Antibody mutations against a phosphoribosylglycinamide synthetase N-terminal domain-containing protein

Target: MAVRILLLGNGGREHALAWKIAKSELLDALYVCPGNGGTAQEPKTVNVDLDPTDFPGLVDFAVKNEITLVVPGPEQPLVDGIETYFRKGGHLLIFRG

Starting antibody Fv: VH: QVQLVQSGAEVKKPGSSVKVSCKASGGTSSINYLSWVRQAPGQGLEWMGWIHTKIDMINYAQKFQGRVIITADESSNTAYMELNSLKSEDTAVYYCAKYEYEYDLEGSRMKAKLKEIWGQGTMVTVSS VL: DIVLTQTPLSLPVSLGDQASISCRSSQSDLEEDGGNSLHWYLQKPGQSPKLLIYKTSNRHSGVPDRFSGSGSGTDFTLKISRVEAEDLGVYFCSQMDGPPTSTFGAGTKLELK

Computed backbone of the complex, before any changes:
């Protein structure tokens, strides 16, 4: 079973998470929005050129790229639209910081 | 190619309501993410609200909260904007605009290209 | 609420001139990722608005490379390297005002001298 992850953020926390996640054998793809130079260097990891405050755009990305887990940024949350979508579509896992 | 076709011009009296339609056709005809913007004669653009049909979310600009209702009918690929309690200052051209992203992987970077398409506009005139 | 202030409100030019239009945001749209929510639109006479530039500097499909956008924080600029007759009209900047609202500047009319 393969996991496809969308990680929101561009800082050192996101790079540390990407490094740790990239070691998982369950990982199919890790997308970091917008990410940074560090996250771009991790295996199976791709930075995404979207605005992390554009929730409709993030939902579109998640559907089209078969994301199964969304990890929001540390301070921001509010991913009410994204959370609602993932619950409706059976993608129930959103990590809250 | 996606096109947005809006309903025809309307003349309304103060205090009444107007409902403008916006039908998506061609390409992928789905509504998904669509916004409404208006422009009074000789004035700038004013955002009214948006709808995203995949997440069942609607957001209204504060100025229009309580007077505007945005809906969509996925079976007909048509979005609607209804504005109630019309006043003469609501005389404007009303536009719908649709947002789509296309994704392209280039090495370790996913490029997101925005495609934005506008309807032709619907003139709503409010006069006694 | 974000207020976008465009300058100038009117920009008279001759064909072939370089033109520069400014948009200043009352708030930084972002602190870490560089203010990438600012868009530019052109509305030609009698037409609906059309997206020219999205996320500060990305040209929309079909937009000539004489159009360029730049900026960060609160200050953004649209440049036209050589104005052509088809470029005349009103230019609007737009910014996402937090999820999920949008706002527009008052517009800059690019017109012949």
């Amino acid at each position: 079973m393969a996991v496809r992850i969308l990680l929101l953020g561009n800082g050192g926390r996101e790079h540390a998470l990407a490094w740790k996640i990239a070691k998982s054998e369950l990982l199919d793809a890790l997308y970091v929005c917008p990410g940074n130079g560090g996250t771009a260097q991790e295996p199976k990891t791709v930075n995404v050129d979207l605005d992390p405050t554009d929730f409709p755009g993030l939902v579109d990305f998640a559907v089209k790229n078969e994301i199964t887990l969304v990890v929001p940024g540390p301070e921001q949350p509010l991913v009410d639209g994204i959370e609602t979508y993932f619950r409706k579509g059976g993608h129930l896992l959103i990590f809250r910081g | 190619q996606v096109q947005l076709v809006q309903s025809g011009a309307e003349v309304k009296k103060p205090g009444s309501s107007v409902k403008v339609s916006c039908k998506a056709s061609g390409g992928t005809s789905s509504i998904n993410y669509l916004s409404w913007v208006r422009q009074a004669p000789g004035q700038g653009l004013e955002w009214m609200g948006w709808i995203h049909t995949k997440i069942d979310m609607i957001n209204y600009a504060q100025k229009f909260q309580g007077r505007v209702i945005i809906t969509a009918d996925e079976s007909s690929n048509t979005a609607y904007m209804e504005l109630n309690s019309l006043k003469s200052e609501d005389t404007a051209v009303y536009y719908c605009a649709k947002y789509e992203y296309e994704y392209d992987l280039e090495g370790s970077r996913m490029k997101a290209k925005l495609k934005e398409i506008w309807g032709q506009g619907t003139m709503v005139t409010v006069s006694s | 609420d974000i207020v976008l202030t465009q300058t100038p409100l009117s920009l008279p030019v001759s064909l072939g001139d370089q033109a520069s239009i400014s948009c200043r945001s009352s708030q930084s749209d972002l602190e870490e990722d560089g203010g990438n929510s600012l868009h530019w639109y052109l509305q030609k006479p009698g037409q609906s608005p059309k997206l020219l530039i999205y996320k500060t500097s990305n040209r929309h499909s079909g937009v000539p490379d004489r159009f360029s956008g730049s900026g960060s924080g609160t200050d953004f600029t649209l440049k036209i390297s050589r104005v052509e007759a088809e470029d005349l009209g009103v230019y609007f900047c737009s910014q996402m005002d937090g999820p999920p609202t949008s706002t527009f500047g008052a517009g800059t009319k690019l017109e012949l001298k």

The site runs from a strand (V46 to L50) through a loop (D51 to D54) into a helical stretch (F55 to N65), with Y85 and the N10 loop nearby. Target residues have no prefix, antibody residues carry H: (heavy) or L: (light), and numbering is sequential along each chain. All structures and outcomes here are computed predictions, so real binding may differ. Each design is made from the baseline, the best so far, and compared with it.

Q: Neither L:E31 nor L:P100 holds a steady target contact. How would binding shift with L:E31Y and L:P100Q?

A: It is predicted to strengthen, and both mutations enter the baseline. L:Y31 packs against G9, N10, P34, P52 and Q76, while L:Q100 stays unengaged. A ring covering this glycine- and proline-rich patch is the likelier cause, though it is not tested alone.

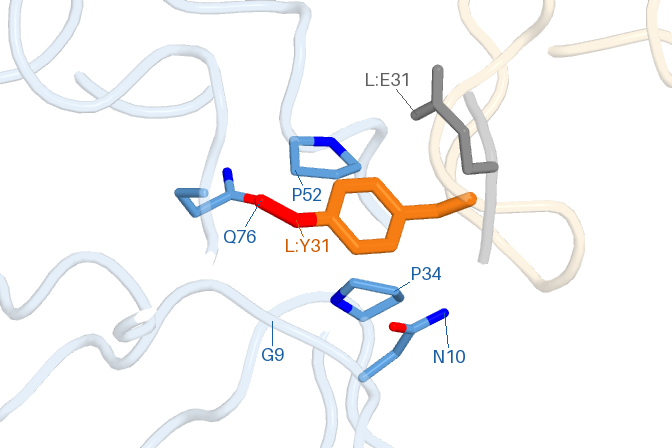
L:E31Y near G9, N10, P34, P52 and Q76, with the old binder overlaid on the new pose (old side chain gray, new orange, target blue). Each close-up shows one of several predicted models, with close polar atoms joined by dashes; only those that persist from model to model count as bonds in the text.

Q: H:M57 touches Y85 and K88, H:Y99 hydrogen-bonds to D54, and L:D97 grazes T53. H:Y103 packs against F61 and K64 and hydrogen-bonds to D60 and the F61 backbone. Is H:M57F, H:Y99K, H:Y103R and L:D97Y a combination worth synthesizing for tighter binding?

A: No, predicted binding is far worse. H:F57 keeps the same partners, H:K99 forms a salt bridge with D54, and L:Y97 rests on T53. H:R103 only hydrogen-bonds to N65, so the lost aromatic packing may outweigh those additions.

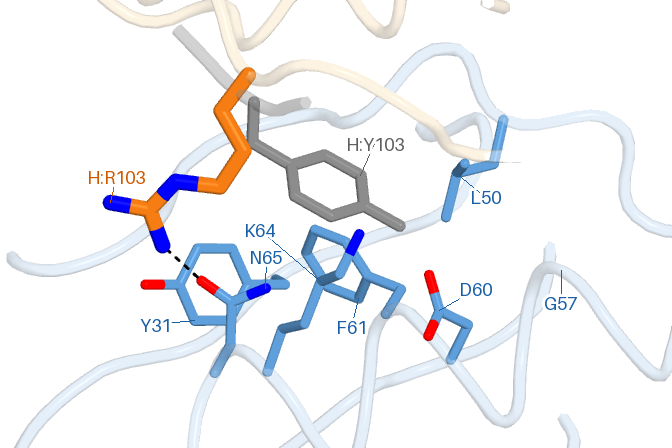
H:Y103R beside D60, F61, K64 and N65.

Q: H:Y101 lies against L50 and G57, hydrogen-bonding to D54 and, through its backbone, K64. L:L30 touches T53. What is the predicted effect of H:Y101T with L:L30Q?

A: Decline. H:T101 retains only the backbone bond, and L:Q30 merely brushes T53, P77 and L78. Threonine is probably too short to replace the ring and its hydroxyl.

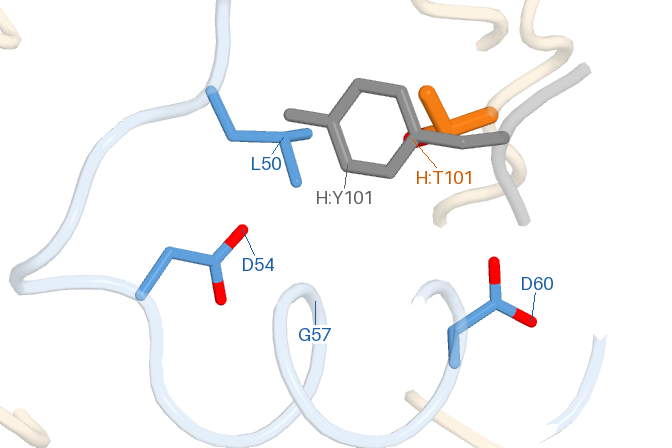
H:Y101T beside L50, D54, G57 and D60.

Q: H:I55 touches V59, H:Y103 holds D60, F61 and K64, and H:R109 skims the strand. H:M110 packs against Y31, V48 and F61, pairing its backbone with N47 and D49. What would H:I55V, H:Y103F, H:R109I and H:M110I do to binding?

A: It would probably strengthen, and all four join the baseline. H:V55 keeps V59, while H:F103 gives up its hydrogen bonds but packs against L50, D60, F61 and K64. H:I109 settles on N47 and D49, and H:I110 adds V46. Branched residues favor strand conformations, which may help, but no single mutation can be credited.

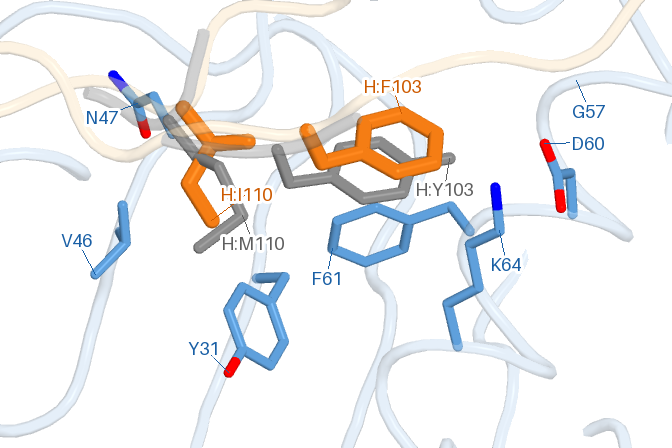
H:M110I and H:Y103F near Y31, V46, N47, D60, F61 and K64.

Q: H:Y101 packs against L50, D54 and G57, and H:I58 has no steady contact. L:S37 and L:K55 form hydrogen bonds with D51 and D49. Would H:I58V, H:Y101W, L:S37M and L:K55H be worth making?

A: No, modelled binding weakens greatly and the pose shifts. H:W101 keeps its packing but loses the D54 hydrogen bond, L:M37 and L:H55 only graze the loop, and H:V58 remains unengaged. Losing polar anchors along this acidic stretch plausibly contributes.

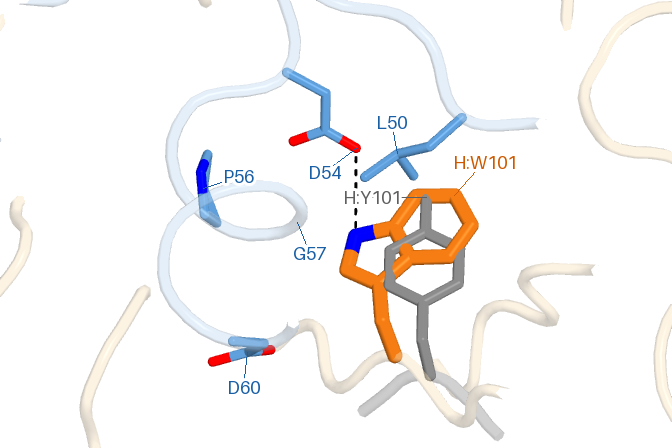
H:Y101W beside L50, D54, P56, G57 and D60.

Q: L:D33 brushes N10, and L:G98 pairs backbones with T53. What verdict describes the expected effect of L:D33Y with L:G98L?

A: Negligible, so the baseline stands. L:Y33 packs against G9, P52, E75 and L78, but L:L98 leaves T53, and light-chain hydrogen bonds to D49 and D51 disappear. Gains and losses may cancel.

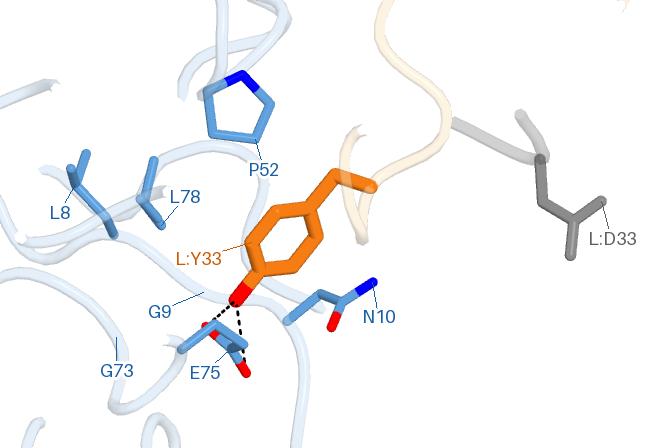
L:D33Y near G9, P52, E75 and L78, with the old binder overlaid on the new pose.

Q: H:S108 skims V46 and N47, and L:M96 rests on P56. How would binding respond to H:S108N and L:M96K?

A: It would probably not shift, and neither is kept. H:N108 is just as peripheral, while L:K96 touches D54 without forming a salt bridge, apparently an even trade.

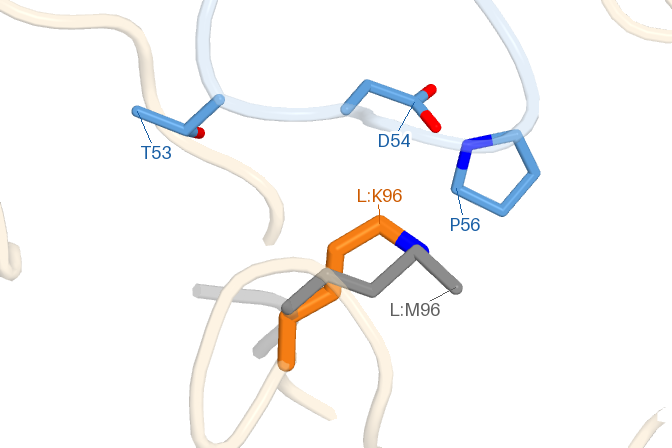
L:M96K beside T53, D54 and P56.

Q: H:H52 touches V59, H:I109 touches N47 and D49, L:D97 grazes T53, and H:N59 has no steady partner. Is a design with H:H52E, H:N59Y, H:I109L and L:D97E worth synthesizing?

A: No, it is predicted to bind far worse, and it cannot be placed reliably on the target. Glutamate near D60 might be repelled, but there are no dependable contacts to explain the result.

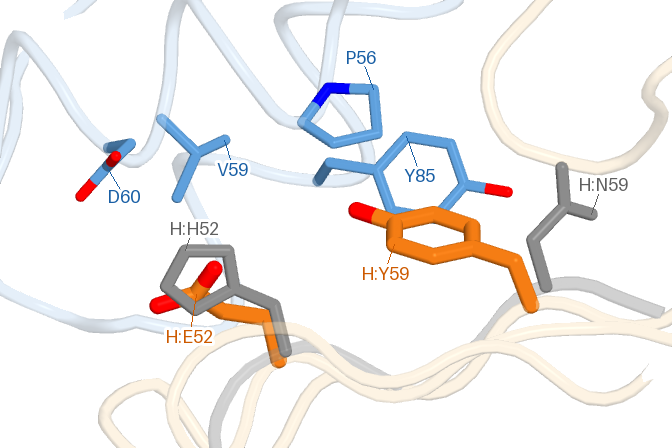
H:H52E and H:N59Y near P56, V59, D60 and Y85, with the variant overlaid on the earlier pose.

Q: H:I109 rests on N47 and D49, and H:I110 on Y31, V46, V48 and F61. What is predicted for H:I109V with H:I110L?

A: Decline. H:L110 keeps the same partners, but H:V109 loses D49, and H:F103 loses D60 and K64. Small changes in shape here may unsettle the rest of the heavy-chain loop.

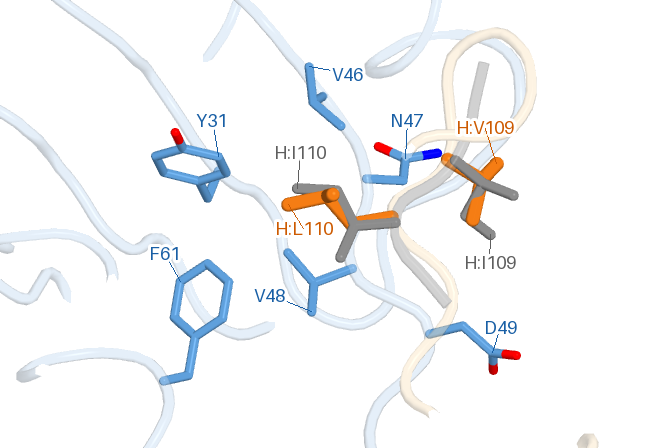
H:I110L and H:I109V beside Y31, V46, N47, V48, D49 and F61.

Q: H:I110 packs against Y31, V46, V48 and F61, while L:D97 hardly reaches T53. How would binding shift with H:I110M and L:D97K?

A: Probably very little, so the baseline stays. H:M110 keeps V48, F61 and the backbone pairing, and L:K97 rests on T53. H:I109 loses its packing, but H:L105 and H:S108 engage the strand, perhaps compensating.

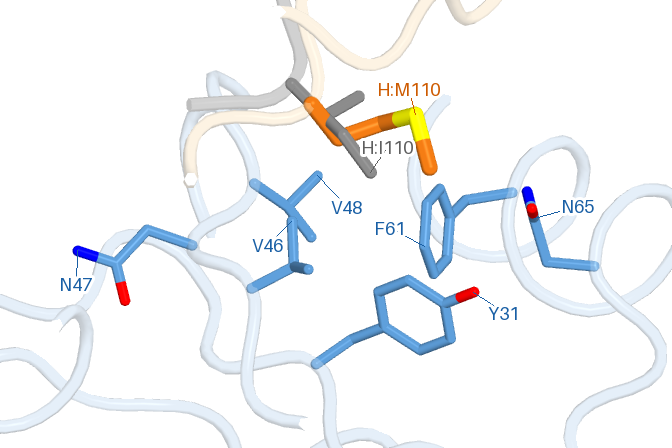
H:I110M beside Y31, V46, N47, V48 and F61.

Q: H:Y101 spans L50, D54 and G57, H:I109 and H:I110 line the strand, and L:G98 bonds to T53. Should I synthesize H:Y101G, H:I109L, H:I110L and L:G98L together?

A: No, predicted binding drops sharply and no trustworthy pose emerges. Glycine removes the ring and makes the loop more flexible, a plausible cause, though the leucines may share the blame.

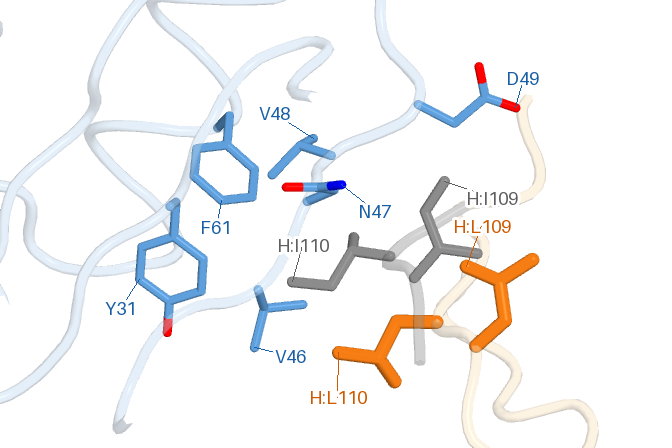
H:I110L and H:I109L near Y31, V46 to D49 and F61, with the variant overlaid on the earlier pose.

Q: H:Y101 both packs against D54 and hydrogen-bonds to it, while L:D29 has no steady contact. What word sums up the predicted effect of H:Y101K with L:D29E?

A: Decline, and a large one. H:K101 forms a salt bridge with D54 but loses L50 and G57, and L:E29 remains unengaged. Charge pairing seems a poor substitute for tyrosine's flat surface.

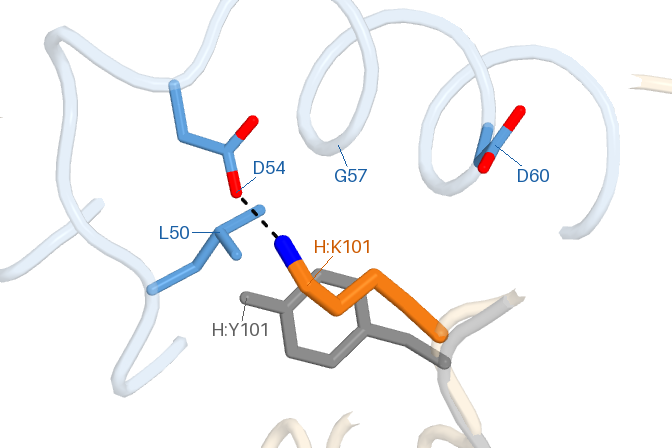
H:Y101K beside L50, D54, G57 and D60.

Q: H:K54 leans on V63, and L:N36 grazes D51. How would H:K54V and L:N36A affect binding?

A: It is expected to stay about the same, and neither is adopted. Both replacements keep the same partners, suggesting that the lysine's charge and the asparagine's amide add little.

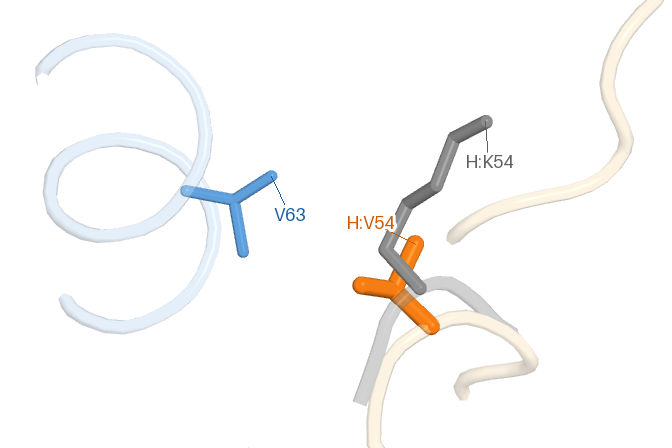
H:K54V beside V63.

Q: H:Y99 has no steady contact in this baseline, while H:F103 packs against L50, D60, F61 and K64. Is H:Y99V with H:F103N worth making?

A: No, it probably binds far worse. H:V99 stays off the target, H:N103 keeps only F61, and the salt bridge from H:E100 to K64 disappears. Small, polar asparagine likely cannot cover the surface that a ring does.

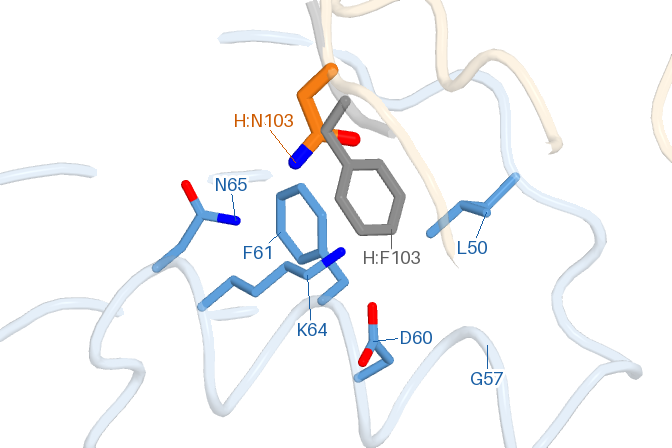
H:F103N beside L50, D60, F61 and K64.

Q: H:W50 rests on P56 and Y85, and L:L30 now lacks a steady contact. What change is predicted for H:W50S with L:L30F?

A: None to speak of, and the baseline stays. H:S50 loses both partners while L:F30 gains P77. Either the changes offset each other or neither matters much.

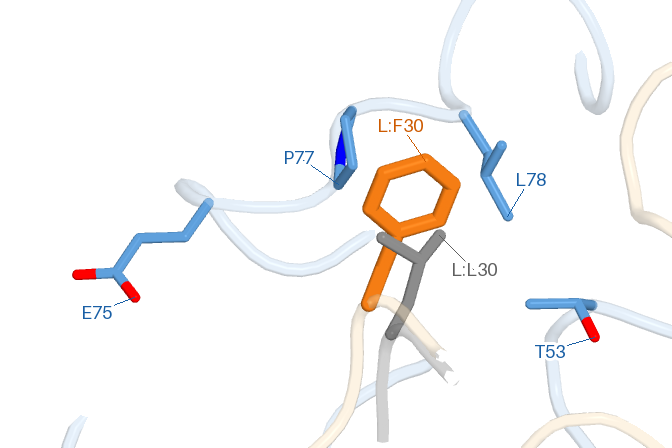
L:L30F near T53, E75, P77 and L78.

The best design overall carries L:E31Y, L:P100Q, H:I55V, H:Y103F, H:R109I and H:M110I. It is predicted to bind far better than the start, with moderate confidence in its interface.

Final sequence: VH: QVQLVQSGAEVKKPGSSVKVSCKASGGTSSINYLSWVRQAPGQGLEWMGWIHTKVDMINYAQKFQGRVIITADESSNTAYMELNSLKSEDTAVYYCAKYEYEFDLEGSIIKAKLKEIWGQGTMVTVSS VL: DIVLTQTPLSLPVSLGDQASISCRSSQSDLYEDGGNSLHWYLQKPGQSPKLLIYKTSNRHSGVPDRFSGSGSGTDFTLKISRVEAEDLGVYFCSQMDGPQTSTFGAGTKLELK

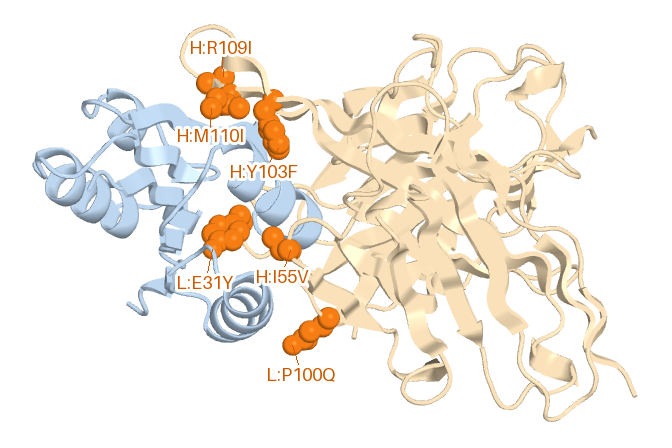
The final complex, with the target pale blue, the binder pale orange and side chains that differ from the start as orange spheres.

The predictions favor an interface built around the third heavy-chain loop. H:101 prefers tyrosine, which covers L50 and G57 while hydrogen-bonding to D54, and H:103 prefers an aromatic ring against F61 and K64. Isoleucine suits H:109, while isoleucine or methionine at H:110 packs against V48 and F61 and pairs backbones with N47 and D49. On the light chain, tyrosine at L:31 suits the G9 and P52 patch.

Although most mutations are tested in groups, the predictions argue against replacing H:Y101, putting arginine or asparagine at H:103, or using leucine at H:109 or H:110. Above all, they discourage trading aromatic packing for a salt bridge to D54.